The target is a Bacteroidota protein containing an Activator of Hsp90 ATPase homologue 1/2-like C-terminal domain. Its site combines a helical face with neighbouring strands and loops, and the binder is a nanobody, numbered sequentially along its chain.

Target sequence: MIHRIVEKSIMIHVKPEIVWQVFTNARLTRQMGGEYVTDWKTGSAFGWKGLDGRMYTNGKILDLVPGKMIRHDLLNDCNSKEQTAVITYHFHEKQGSTLLQAREEIMYAVTEKQYREVSQGWNAALEAVKQIAEANNIP

Starting nanobody: QVQLVESGGGLVRTGGSLRLSCAASGSASTIQITKWYRQAPGLQREWIATIRKNGATEYASSVEGRFTGSRENEETVYLYLNNLEPEDTAVYYCEVITPHLGLQYWGQGTQVTVSS

Modelled complex:
């Protein structure tokens, strides 16, 4: 059951293919402090592994359109299949730039403070993607 | 958008105990994992404990059985240091990880000194 939705976007001044690589190319992703562990197929595991080699998040790919969209969930860390969130990234081309949208569907009740904190977290994450993508705009 | 402050360090004799605290502010409710590290003079930073949001814990073999981590609430995690030895002397750091593209945040550290 969706309780709240956070939707944030950022304009990144490089093509979507480069922004996509920040998610999928470990050499770029590691500049954010880790990498995704997945085979990039719908239904597969989708978790964040830190530079220390340990898994920090657990989830599955729910839908994937290569170069355009990633939809995945986050699961509770205990022995449950309870979704705590569903996250969708859209990579929209805008005349040589990318509008990156992140949407989080929060599956639990949150206070206004908690909601603001999730929003702040997304702003920080999208800014990190922008910095890496723009710094690595080399064909 | 998380700021961390470690506290609870100090000078203690061999065999003594301390309780360290990792206090988060900002986007604290988004924290999924809190980790403890230590760094003795001239050595590399060493992972010692992990406390997950659900309360699950994991420890390095060097401290297992002596150190215990617990989550008090969304903002605060404790690390109980028992049966301290001089080789436990180090600056202790906490690190937190959030689910938003795995972003990580660090504190400034708290000094623990164990005398004979």
């Amino acid at each position: 059951m969706i309780h709240r939705i956070v939707e944030k976007s950022i304009m990144i001044h490089v093509k979507p293919e480069i922004v996509w690589q920040v998610f999928t190319n470990a050499r770029l992703t590691r500049q954010m402090g880790g990498e995704y562990v997945t085979d990039w197929k719908t239904g597969s595991a989708f978790g964040w592994k830190g530079l220390d080699g340990r898994m920090y998040t657990n989830g599955k790919i729910l839908d994937l359109v290569p170069g355009k969209m990633i939809r995945h969930d986050l699961l509770n860390d205990c022995n449950s299949k309870e979704q705590t969130a569903v996250i969708t990234y859209h990579f929209h081309e805008k005349q040589g730039s990318t509008l990156l949208q992140a949407r989080e569907e929060i599956m639990y009740a949150v206070t206004e403070k908690q909601y603001r904190e999730v929003s702040q977290g997304w702003n920080a994450a999208l800014e990190a993607v922008k910095q890496i993508a723009e710094a690595n705009n080399i064909p | 958008q998380v700021q961390l402050v470690e506290s609870g360090g100090g000078l203690v004799r061999t065999g003594g105990s301390l309780r360290l605290s990792c206090a988060a502010s900002g986007s604290a409710s988004t924290i999924q994992i809190t980790k403890w590290y230590r760094q003795a003079p001239g050595l590399q930073r060493e992972w010692i404990a992990t406390i997950r949001k659900n309360g699950a814990t994991e420890y390095a073999s060097s401290v297992e059985g002596r150190f215990t981590g617990s989550r008090e609430n969304e903002e605060t995690v404790y690390l109980y240091l028992n049966n301290l030895e001089p080789e436990d002397t180090a600056v202790y750091y906490c690190e937190v990880i959030t689910p938003h593209l795995g972003l990580q945040y660090w504190g400034q550290g708290t000094q623990v000194t164990v005398s004979s």

At the start, CDR1 lies along the helix bearing target Gln114 and Glu117, CDR3 reaches target Met32, Trp122 and Ala125, and CDR2 sits by target Arg54 and Met55. All structures and effects on binding here come from computation, with nothing measured. Each mutant is compared with the parent, the best design up to that point.

With p.Ala28Asp, predicted binding comes out far weaker than for the parent. This CDR1 alanine only grazes target Glu117, and the mutant has no reliable pose. A larger side chain may not fit here, and an acid could also repel the glutamate.

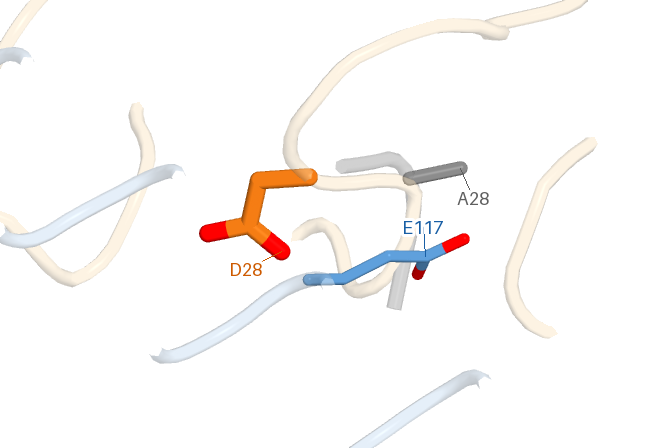
The p.Ala28Asp mutant laid onto the parent's pose near target Glu117, with the old side chain gray, the new one orange and the target blue. Only one of the repeated predictions is pictured each time, with dashes for its possible hydrogen bonds; only those that persist from model to model count as bonds in the text.

Applied to the parent, p.Ser27Asn + p.Tyr105Ile is predicted to disfavor binding. Ser27 in CDR1 hydrogen-bonds to target Gln120 and the backbone of target Glu117, while Tyr105 in CDR3 brushes target Ala124. The mutant's placement is uncertain, and neither swap can be blamed alone.

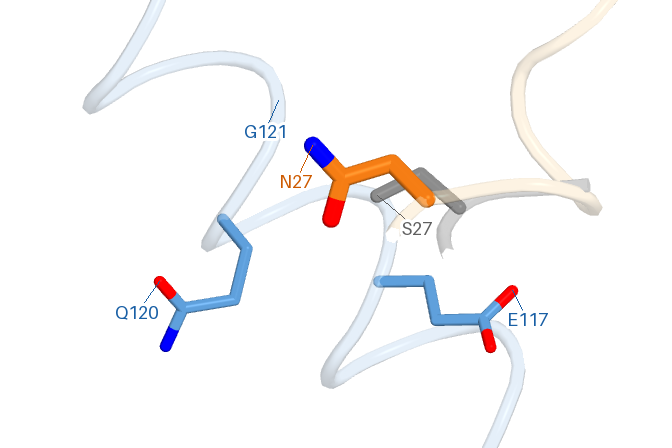
The p.Ser27Asn swap with target Glu117, Gln120 and Gly121.

The p.Gln104Gly mutant shows no gain and no loss in predicted binding. The CDR3 glutamine hydrogen-bonds to the backbone of target Gly33, whereas glycine just skims target Met32. That bond appears dispensable, and the parent stays.

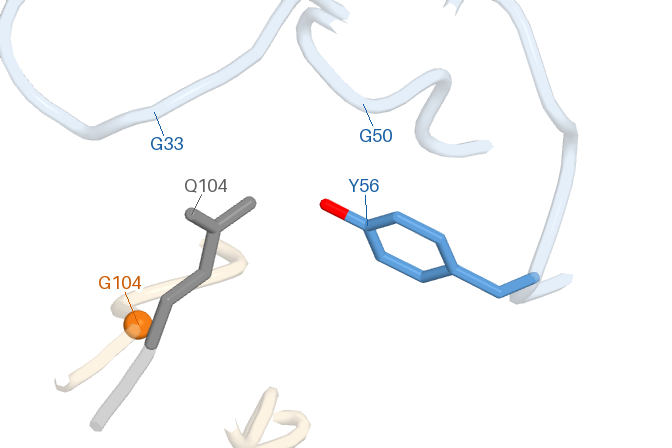
The p.Gln104Gly swap with target Gly33, Gly50 and Tyr56.

With p.Ser27Pro + p.Thr30Lys, the modelled association seems to deteriorate. Proline removes the serine's hydroxyl, and lysine replaces a compact CDR1 threonine resting on target Glu117 and Val118. Either could unsettle the loop, but no dependable pose emerges to show how.

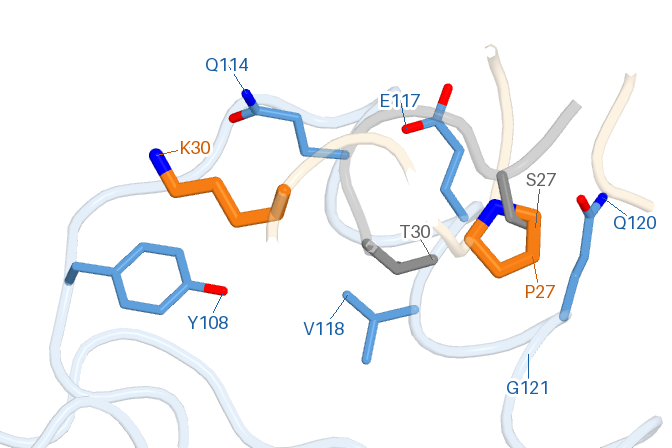
The p.Ser27Pro + p.Thr30Lys swaps with target Gln114, Glu117, Val118 and Gln120.

With p.Leu103Val, computed binding is weaker than for the parent. The CDR3 leucine lies against target Ala124 and Ala125. The mutant cannot be placed with confidence, but valine may be too short to cover this shallow nonpolar surface.

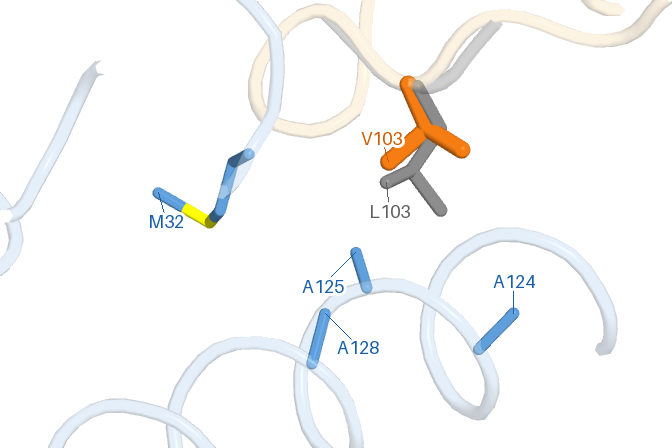
The p.Leu103Val swap with target Met32, Ala124, Ala125 and Ala128.

On the same parent, p.Ser27Asp is expected to disfavor binding. The serine's hydrogen bonds to target Glu117 and Gln120 give way to an uncertain pose. Charge repulsion is possible, but mutants carrying neutral Asn or Pro here also fare worse, which suggests that serine's small size and hydroxyl matter.

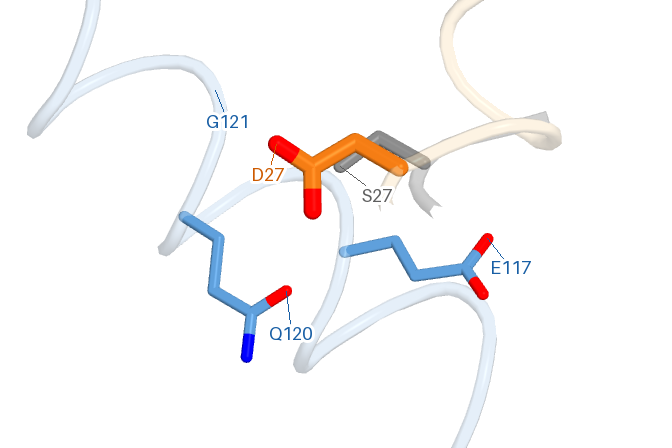
The p.Ser27Asp swap with target Glu117, Gln120 and Gly121.

The p.Pro99Arg mutant is a keeper, predicted to bind far better. The CDR3 proline hardly reaches target Thr57 and Leu74. Arginine packs against target Leu74, forms a salt bridge with target Glu104 and hydrogen-bonds to target Tyr108. Its length and positive charge seem to suit this partly acidic spot, outweighing packing lost at binder Thr30 and Lys35. This mutant becomes the parent.

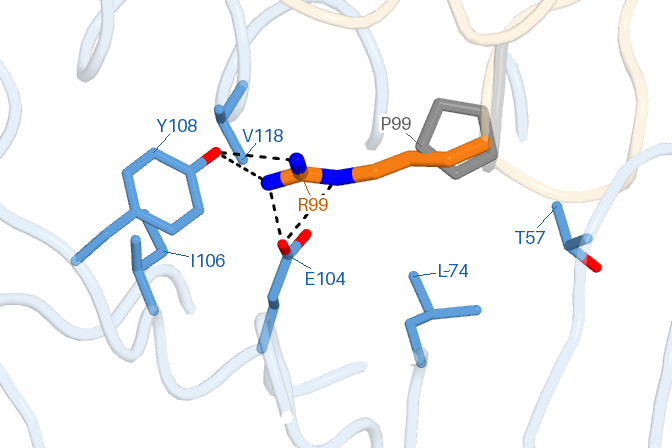
The p.Pro99Arg swap with target Thr57, Leu74, Glu104 and Tyr108.

With p.Ala28Thr, the computed association seems to deteriorate sharply. Both residues hydrogen-bond through their backbone to target Glu117, but binder Glu74 loses its bond to target Gln114, while binder Lys35 regains packing on target Tyr56. These shifts hardly explain so large a drop. Since Asp also fares badly, position 28 may have little room beyond a methyl group.

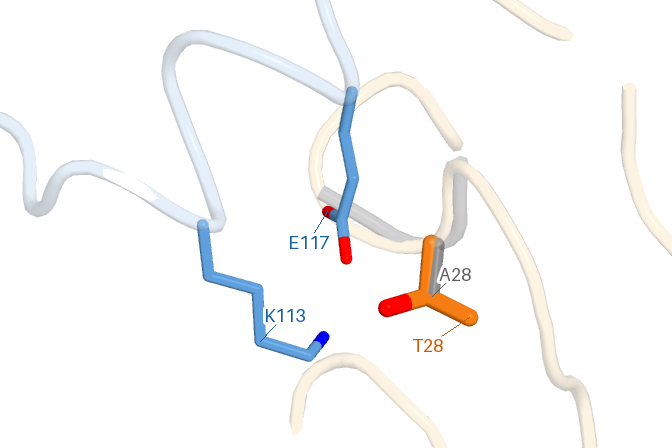
The p.Ala28Thr swap with target Lys113 and Glu117.

With p.Gly26Phe, predicted binding comes out far weaker than for the parent. The ring packs on target Glu117, which the CDR1 glycine scarcely meets. However, binder Ser27 rearranges its contacts with that glutamate, and binder Ser29 loses its backbone hydrogen bond to it. The added bulk probably pushes the loop out of register.

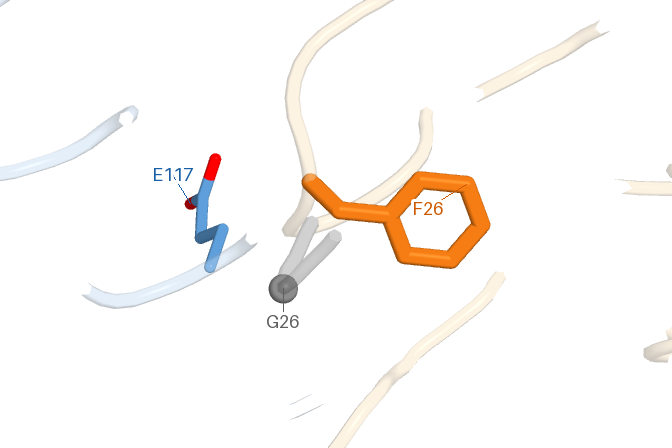
The p.Gly26Phe swap by target Glu117, with the old binder laid onto the new pose.

Applied to the parent, p.Gln32Arg disfavors binding in the prediction. The CDR1 glutamine only brushes target Tyr56, while arginine packs on target Thr57 and bonds to the backbones of target Leu75 and Asn76. Despite some added packing elsewhere, binder Arg52 loses its bond to target Met55, Arg99 comes off target Leu74, and Leu101 comes off target Tyr36. The new contacts seem to cost more valuable ones.

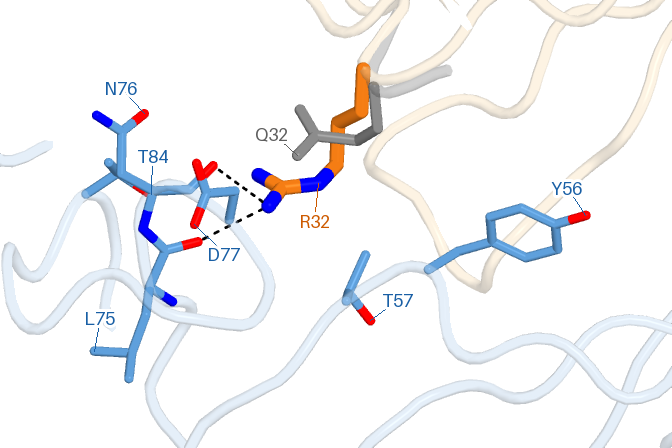
The p.Gln32Arg swap with target Tyr56, Thr57, Leu75 and Asn76.

The p.Lys53Arg + p.Thr57Val mutant is a keeper, expected to bind better. Neither CDR2 position touches the target consistently, before or after. Elsewhere, binder Ser27 and His100 gain hydrogen bonds to the backbones of target Gly121 and Trp122, respectively. The effect looks indirect and cannot be assigned to either swap, so both pass into the new parent.

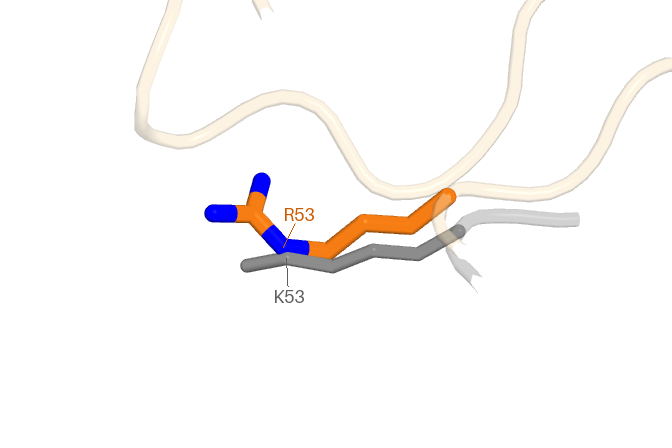
The p.Lys53Arg swap, with no target residue close enough to draw.

With p.Gln32Glu, the modelled association seems to hold. Glutamine and glutamate both make only glancing contact with target Tyr56 and Thr57. Keeping the shape may disturb less than the longer arginine does, but the swap adds nothing and is not kept.

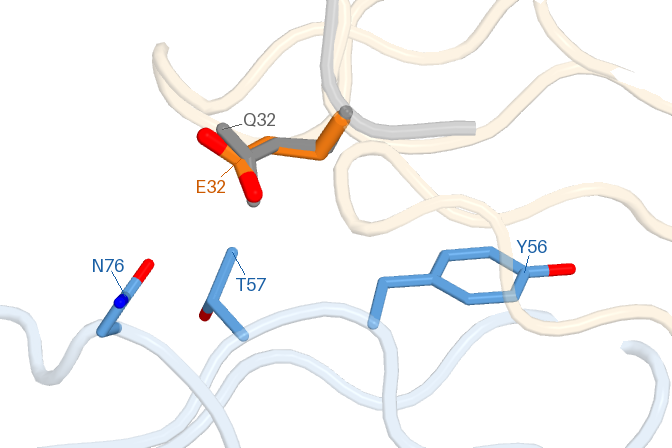
The p.Gln32Glu swap with target Tyr56, Thr57 and Asn76.

With p.Ile33Ala, predicted binding comes out stronger than for the parent. The smaller CDR1 residue still packs on target Tyr56. Binder Gln32 and Ser29 gain bonds to the backbones of target Tyr56 and Gln114, respectively, and framework Trp47 packs on target Arg54, although binder Ser27 loses its bonds to the target backbone. Trimming the side chain may let the loop settle closer. This mutant is the new parent.

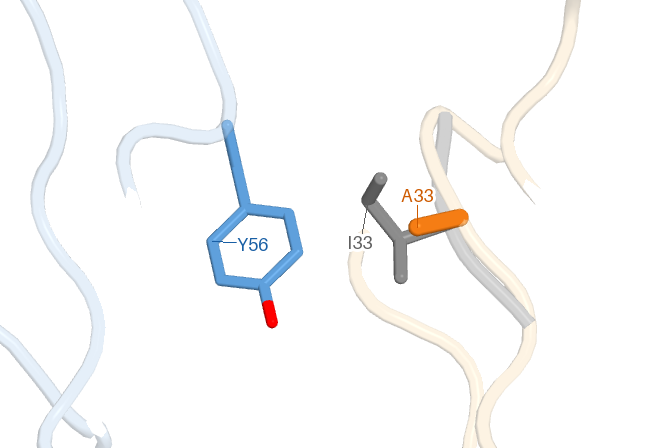
The p.Ile33Ala swap with target Tyr56.

Added to that parent, p.Ser29Ile + p.Thr30Tyr is predicted to disfavor binding. Isoleucine packs on target Gln114 and Val118, and tyrosine extends the threonine's contact from target Val118 to Glu117 and Gly121. But the serine's hydrogen bonds to target Gln114 and Glu117 vanish, as does the backbone bond from binder Ala28. Extra packing seems a poor trade for this polar network, though the swaps are not separated.

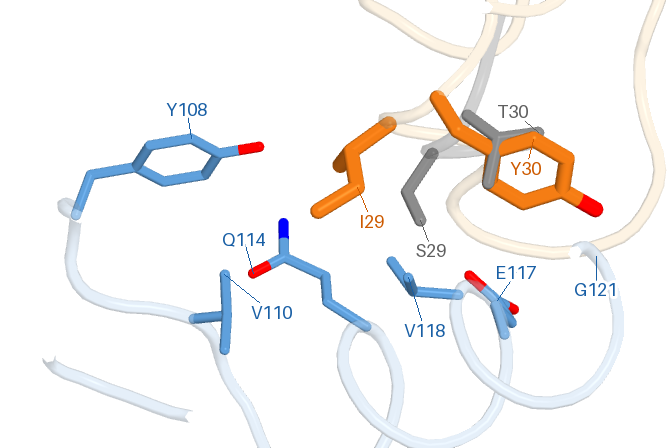
The p.Ser29Ile + p.Thr30Tyr swaps with target Gln114, Glu117, Val118 and Gly121.

The p.His100Ile mutant brings neither gain nor loss in computed binding. The CDR3 histidine hydrogen-bonds to target Glu104 and Trp122, whereas isoleucine simply packs on target Gly121, Trp122 and Ala125. Binder Lys35 and Arg99 also each lose a hydrogen bond. Nonpolar contact may make up the difference, and the parent stands.

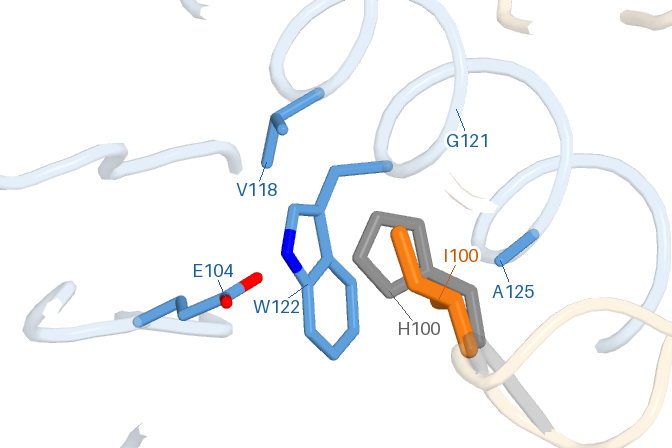
The p.His100Ile swap with target Glu104, Gly121, Trp122 and Ala125.

The best design carries p.Ile33Ala + p.Lys53Arg + p.Thr57Val + p.Pro99Arg. It has a confidently modelled interface and is predicted to bind far better than the start.

Final nanobody: QVQLVESGGGLVRTGGSLRLSCAASGSASTIQATKWYRQAPGLQREWIATIRRNGAVEYASSVEGRFTGSRENEETVYLYLNNLEPEDTAVYYCEVITRHLGLQYWGQGTQVTVSS

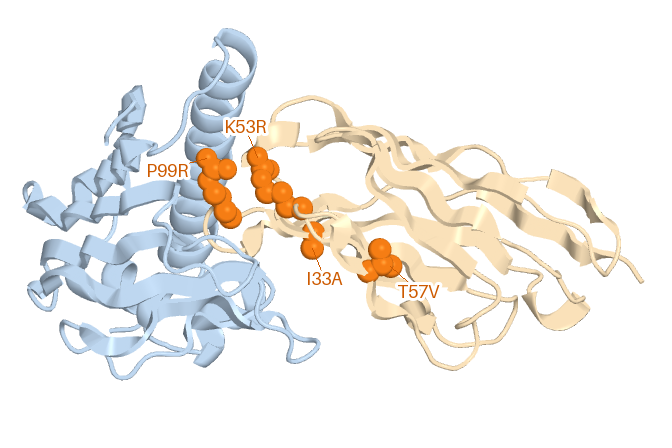
The final complex, with the target pale blue, the binder pale orange and the changed side chains as orange spheres.

For this target, the predictions favor arginine at binder position 99, reaching target Glu104 and Tyr108, and a small side chain at 33 against target Tyr56. They also favor Arg53 and Val57 as a pair, away from the contact surface. Along the helix around target Glu117, they prefer a compact CDR1 that hydrogen-bonds through its serines and backbone: Gly26, Ser27, Ala28, Ser29 and Thr30.

In CDR3, leucine is preferred over valine at 103, position 100 accepts histidine or isoleucine, and the side chain at 104 is expendable. Binder Leu101 fills a hydrophobic patch around target Phe23, Met32 and Tyr36, while binder Lys35, Glu58 and Glu75 pair with target Asp52, Arg54 and Lys113, though none of these positions is varied. The changes to avoid are added bulk or acidic groups in the CDR1 stretch facing target Glu117, and arginine at binder position 32, where new contacts appear to displace existing ones.